The target was a DUF3888 domain-containing protein from Alkalicoccobacillus gibsonii.

Target sequence: MKRFCLSLFILFVLLTIPNQSNANTTQELLDQKDLYDSFISLLDPYASKEIHKRYPNRSYGLYDVEVKSIQRSVDGEYTFKVTVIYKTYEGPHNPPYGIETLTFMVSVGNVELLHYKHEDVT

Starting nanobody, numbered sequentially along the chain: QVQLQESGGGLVQAGGSLRLSCAVSGSISSFDEVGWYRQAPGKQREFVASIDSDDDTYYRDSVKGRFTISRDNAKNTVYLQMNSLKPEDTAVYYCNARNFSDGIITNTTAYWGQGTQVTVSS

Predicted structure:
């Protein structure tokens, strides 16, 4: 009899906990969106410089910038290899269209381009 | 257990060349990325060059056009050809091999060699 009472109590407690966890997870996702957009905004001067240098007549919107990866280079150090994808166009969203994949090394006080890949979109 | 062993370091005059080699125990093609870092006295370890599994190459700005990374999967070896060497290239050079976890912000499993000294005299 005690084994049945203990099992029912444990099951009831497990069924009632998830609501608070789900609410916290939702707020964490919202906070990550603003952190993500803030990061994209801080990177923009470095990306626009490299894109404009190669494609002076092209533009891109921040709304569809994609951070593909963030990789810490050395454990315990604030140095990161960051790959970001930009969708380029001319004038008011006219062809030619491009995909610009930029890889940066992001460190304290420095953002350095490591790799630039351009792809035409047909 | 993965082991990385660098070779090819030494003393060279400014404007000279060196070729570093890194022998990887096991299969080099099993890694997502292999490459080179360096550390000068009193400085943090810094990225130099890498090559990924798609053969895309990545360089820090100060070595672009002077250094070339390559790999030989049959020999399980990654190479760094260093041309037009400068005194500021003086450092211990570390070979690195890594795999990335899934997702945008990835954890890495990284393996390091013991390093090889490169000294460039003026």
């Amino acid at each position: 009899m005690k084994r049945f009472c203990l099992s029912l109590f444990i099951l009831f407690v497990l069924l009632t906990i998830p609501n608070q966890s789900n609410a916290n997870t939702t707020q964490e996702l919202l906070d990550q969106k603003d952190l993500y957009d803030s990061f994209i905004s801080l990177l923009d001067p470095y990306a626009s410089k490299e894109i404009h240098k190669r494609y002076p007549n092209r533009s891109y919107g921040l709304y569809d910038v994609e951070v593909k990866s963030i990789q810490r280079s050395v454990d315990g150090e604030y140095t990161f290899k960051v790959t970001v994808i930009y969708k380029t166009y001319e004038g008011p969203h006219n062809p030619p269209y491009g995909i610009e994949t930029l890889t940066f090394m992001v460190s304290v006080g420095n953002v350095e381009l490591l790799h630039y890949k351009h792809e035409d979109v047909t | 257990q993965v082991q990385l062993q660098e070779s090819g370091g030494g003393l060279v005059q400014a404007g000279g060349s060196l070729r570093l080699s890194c022998a990887v125990s096991g299969s080099i093609s099993s890694f997502d990325e292999v490459g080179w870092y360096r550390q000068a006295p009193g400085k943090q370890r810094e990225f130099v060059a890498s090559i990924d599994s798609d053969d895309d190459t990545y360089y820090r700005d100060s070595v672009k056009g002077r250094f070339t990374i390559s790999r030989d999967n049959a020999k399980n070896t990654v190479y760094l050809q260093m041309n037009s060497l400068k005194p500021e290239d003086t450092a211990v050079y570390y070979c690195n091999a890594r795999n990335f976890s899934d997702g945008i912000i990835t954890n890495t499993t990284a393996y390091w060699g013991q390093g090889t000294q490169v000294t460039v005299s003026s």

All structures and changes in binding described here came from computation, with none measured in the laboratory.

The first design carried I104→K in the nanobody's CDR3, and predicted binding was greatly reduced. In the parent, I104 rested against the target's V67 and formed a backbone hydrogen bond with its I70. With lysine there, the nanobody could not be placed reliably on the target. A charged group is costly to withdraw from water, which probably made it a poor match for this nonpolar spot.

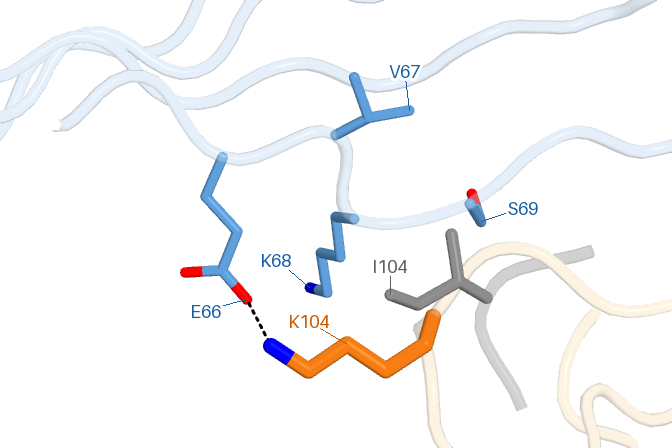
The I104→K site, with the old side chain in gray, the new one in orange and target residues E66, V67, K68 and S69 in blue. These views use one predicted model apiece and draw its polar contacts as dashes; a bond that most other predictions lack is treated as absent in the text.

One position along, I105→T also made the starting nanobody much less likely to bind, by the model. The isoleucine had made a hydrophobic contact with the target's I70, while the mutant gave no dependable bound structure. Threonine is similarly branched but smaller and polar, so it may have covered I70 less well.

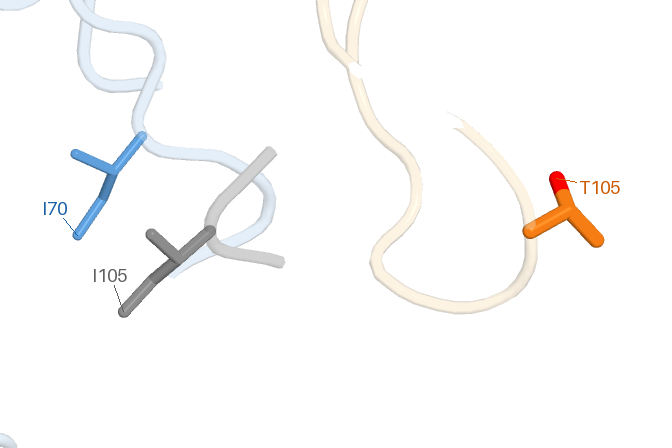
I105→T overlaid on the parent's pose, beside target residue I70.

In CDR2, Y58→W brought a large predicted loss. The tyrosine had lain against T103 and H115 on the target's strands. Tryptophan is also aromatic, but its double ring may have been too bulky for the space. The mutant's placement was too uncertain to confirm a clash.

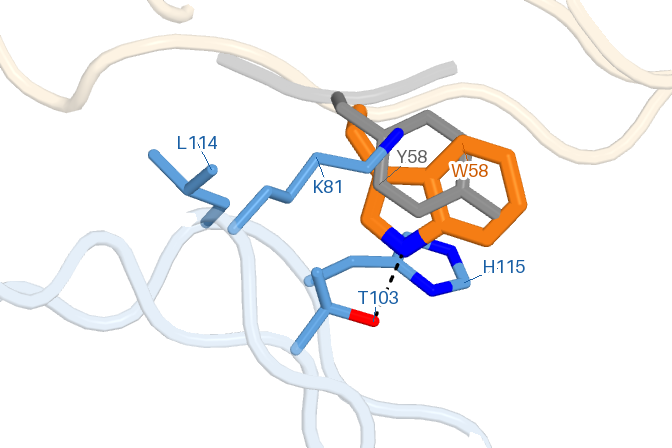
Y58→W among target residues K81, T103, L114 and H115.

With Y58→P + T106→D, predicted binding was far weaker. Proline removed the ring that met the target's T103 and H115, and aspartate put a charge where the CDR3 backbone bonded to the target's I70. No trustworthy complex emerged, and because the mutations came together, the loss could not be assigned to either.

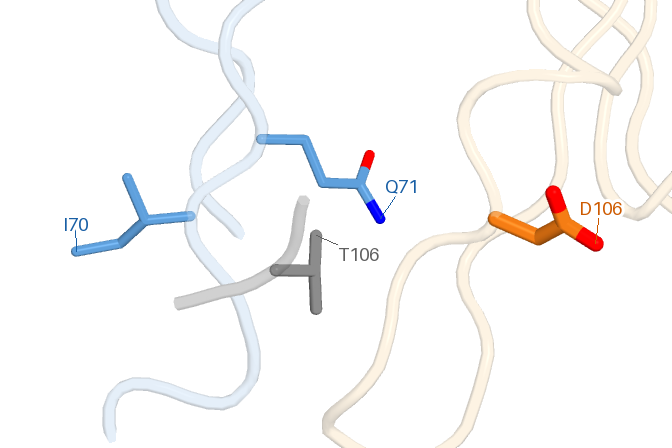
T106→D superimposed on the parent's pose, with target residues I70 and Q71.

F100→N, in CDR3, improved predicted binding. Phenylalanine had only leaned on the target's Q71, whereas asparagine hydrogen-bonded to it, suggesting that a small amide was the better partner for this polar side chain. Elsewhere, the nanobody's Q44 and D56 gained contacts with target residues E77 and H115, respectively, while its K64 lost contact with the target's L114. This design became the parent.

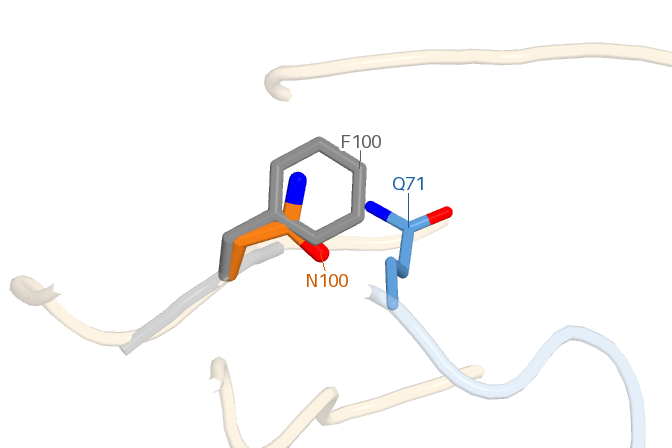
F100→N next to target residue Q71.

On that new parent, Y58→F left predicted binding essentially unchanged. Phenylalanine met the same target residues as tyrosine: T103, L114 and H115. Since the two differ only by a hydroxyl, the six-membered ring appeared to be the useful part. The parent kept Y58.

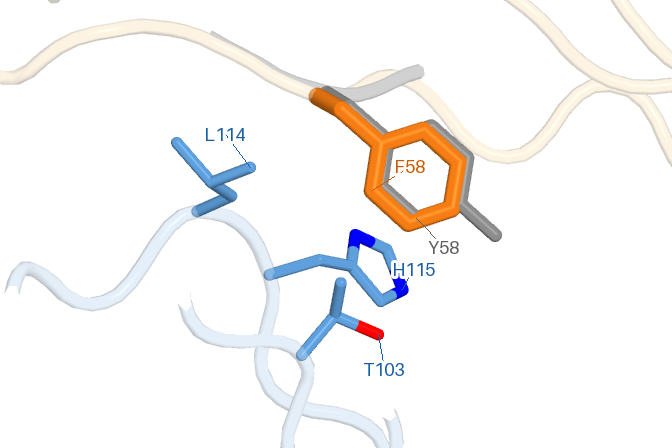
Y58→F with target residues T103, L114 and H115.

The modelled interaction got weaker with S50→N in CDR2. Both serine and the larger asparagine only grazed the target's K81. The nanobody's E33 even gained a hydrogen bond to the target's Q71, and its R98 a contact with the target's S73. The contacts did not explain this loss, and serine stayed.

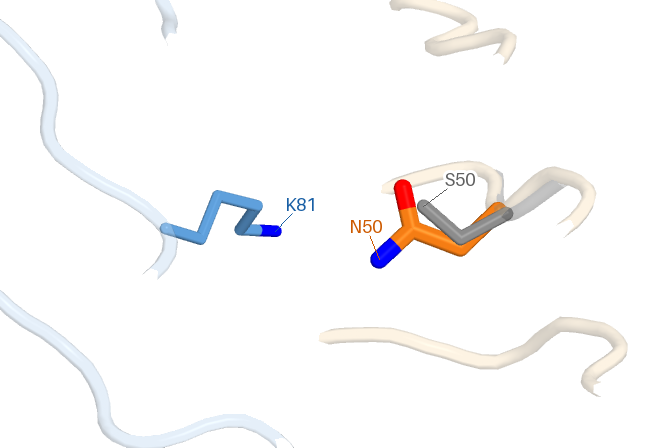
S50→N near target residue K81.

G103→N, in CDR3, reduced predicted binding as well. Glycine had made only marginal contact with the target's K68, and asparagine found no consistent partner. Glycine allows backbone shapes that are harder for other residues to adopt, so its value may have lain in shaping the loop.

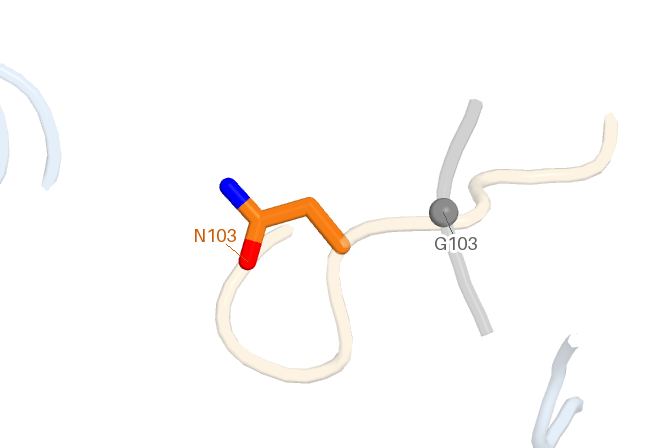
A close-up of G103→N, with no target residue near enough to be drawn.

Y58→W was then tried on the parent containing N100, and predicted binding was again much weaker. Tyrosine had fitted against the target's T103, L114 and H115, but tryptophan left no well-defined binding arrangement. The same result in two backgrounds supported the inference that the larger ring did not fit.

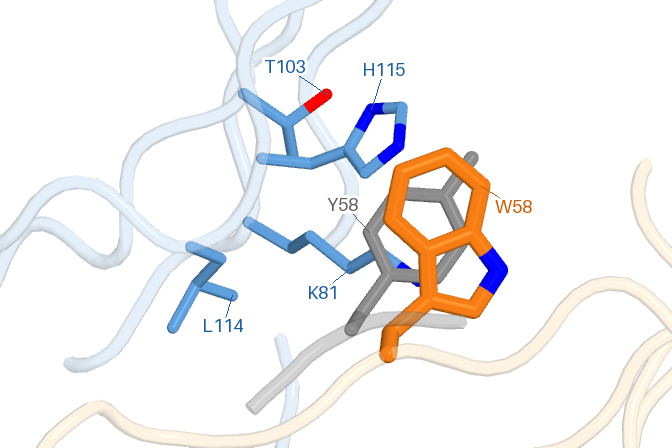
Y58→W shown with K81, T103, L114 and H115 of the target.

T106→V produced a predicted gain. The backbone hydrogen bond from this CDR3 position to the target's I70 survived, and valine added packing against target residues S69, I70 and Q71. Valine has nearly the shape of threonine, with a methyl in place of the hydroxyl. It probably offered a more nonpolar face to the target strand while still suiting an extended backbone. V106 joined N100 in the parent.

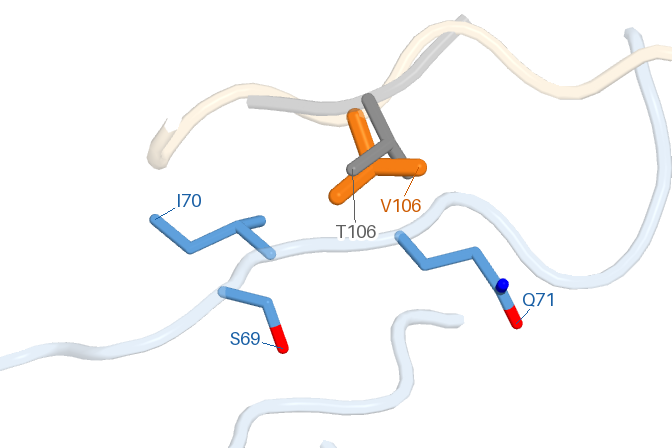
T106→V alongside target residues S69, I70 and Q71.

Against this parent, D56→Y in CDR2 was less likely to bind, by the model. Aspartate had touched the target's H115 and formed a salt bridge with its K117. Tyrosine contacted both and hydrogen-bonded to K117, but carried no charge to pair with the lysine. The added packing apparently did not make up for the salt bridge, and D56 was retained.

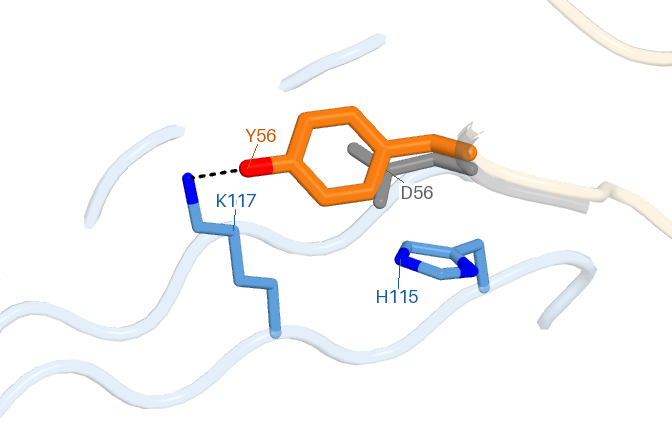
D56→Y with target residues H115 and K117.

Next door, T57→Y made no appreciable difference to predicted binding. The threonine's backbone had hydrogen-bonded to the target's H115, while tyrosine only brushed that residue and L114. The bond seemed dispensable, and the large ring found little to engage, so the mutation was not carried forward.

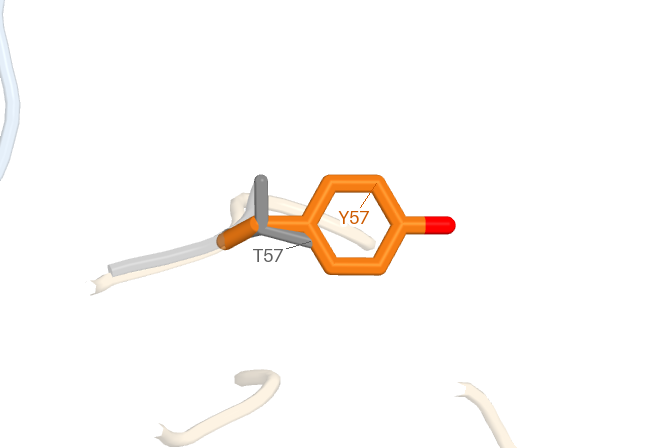
A close-up of T57→Y, with no target residue within drawing range.

Predicted binding also held steady with I104→V. The backbone hydrogen bond to the target's I70 remained, while packing shifted from I70 to the target's K68. Set beside the earlier lysine result, this suggested that the position could accept a smaller side chain provided it stayed nonpolar. The parent remained as it was.

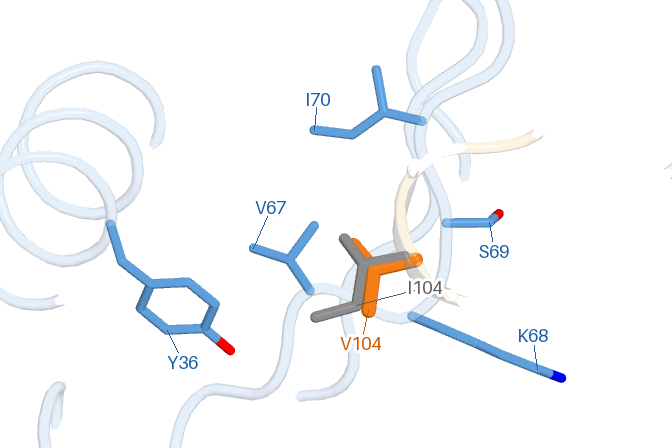
I104→V with target residues Y36, V67, K68, S69 and I70.

With T57→I, the modelled interaction was about as strong as the parent's. Like tyrosine, isoleucine lacked the backbone hydrogen bond and made only faint contact with the target's L114 and H115. The nanobody's K64 also lost its hydrogen bond to the backbone of the target's L113. Threonine stayed, although two very different replacements had now marked position 57 as tolerant.

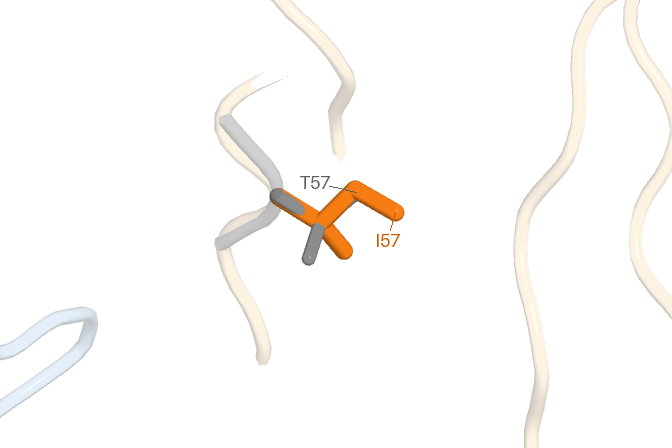
A close-up of T57→I, without any target residue close enough to show.

N100→R weakened predicted binding. Asparagine's hydrogen bond to the target's Q71 disappeared, and the long, charged arginine made no lasting contact in its place. The nanobody's R98 picked up a contact with Q71, but its R60 lost a salt bridge to the target's E112. Either missing interaction could have contributed, and N100 was kept.

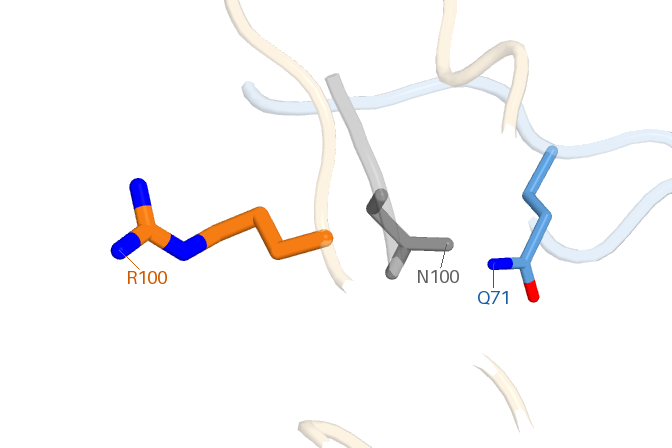
N100→R beside target residue Q71.

Y58→Q caused a large predicted loss. Glutamine gave up the ring's contacts with the target's T103, L114 and H115, instead touching and hydrogen-bonding to its K81. The nanobody's F47 and S50 also gained contacts with that lysine, and its W112 with the target's V74. However, its D56 came away from H115, and its Y59 lost a backbone hydrogen bond with L114. The ring at 58 seemed to help hold CDR2 against this target strand, a role the new contacts did not replace.

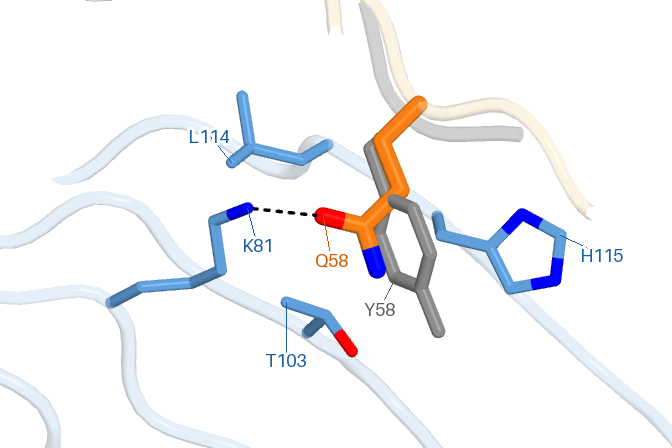
Y58→Q amid target residues K81, T103, L114 and H115.

The pair T57→L + I104→M made predicted binding stronger. Leucine, like the other replacements at 57, lost the backbone hydrogen bond and scarcely reached the target's L114 and H115. Methionine preserved the backbone bond to the target's I70 and moved its packing from that residue to the target's Y36 and V67. A long, flexible, nonpolar side chain reaching this patch was a plausible source of the gain, but neither mutation was tested alone. Both were kept.

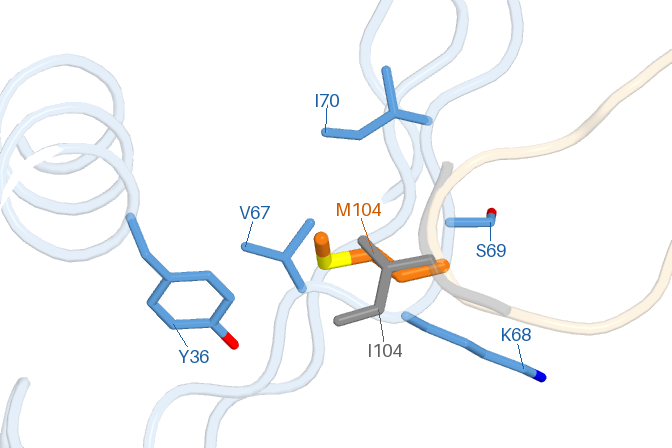
I104→M with Y36, V67, K68, S69 and I70 of the target.

The best design overall combined T57→L + F100→N + I104→M + T106→V. Its predicted binding was much stronger than that of the starting nanobody, although confidence in its modelled interface was only moderate.

Final sequence: QVQLQESGGGLVQAGGSLRLSCAVSGSISSFDEVGWYRQAPGKQREFVASIDSDDDLYYRDSVKGRFTISRDNAKNTVYLQMNSLKPEDTAVYYCNARNNSDGMIVNTTAYWGQGTQVTVSS

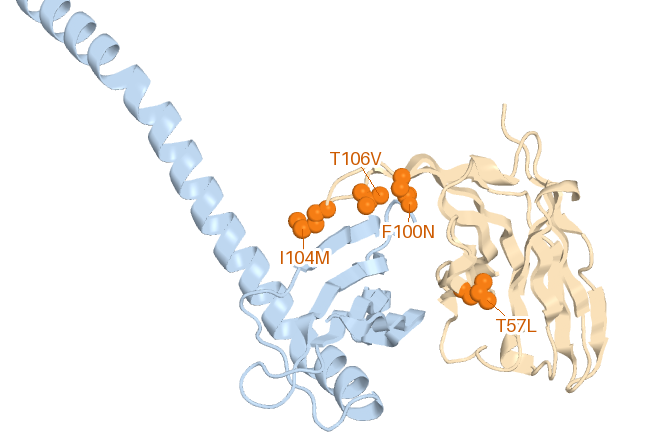
The whole final complex, with the target in pale blue, the nanobody in pale orange and side chains that differ from the start as orange spheres.

Taken together, the predictions favored a binder that made backbone hydrogen bonds to two target strands and backed them with well-fitted side chains. At the first strand, CDR3 positions 104 and 106 bonded to the target's I70, and nonpolar residues were preferred from 104 through 106. Methionine, isoleucine and valine there covered the target's Y36, V67, I70 and Q71. At binder position 100, asparagine, which hydrogen-bonded to Q71, did better than phenylalanine or arginine.

At the second strand, the binder's Y59 bonded to the backbone of the target's L114. Binder position 58 favored a single aromatic ring, tyrosine or phenylalanine, against the target's T103, L114 and H115. Aspartate was preferred to tyrosine at 56, while 57 accepted varied side chains. Around these anchors, the best design had salt bridges from its E33 and R60 to the target's K81 and E112, respectively. Its R98 bonded to the target backbone at R72 and S73, and its framework aromatics Y37, F47 and W112 added packing. None of these supporting positions was varied, so their preferences remained untested.

The predictions argued most strongly against lysine at binder position 104, threonine at 105, tryptophan or glutamine at 58, and the combination of proline at 58 with aspartate at 106. They also favored keeping the binder's small S50 and G103 over asparagine, even though neither had much contact with the target when it was tested.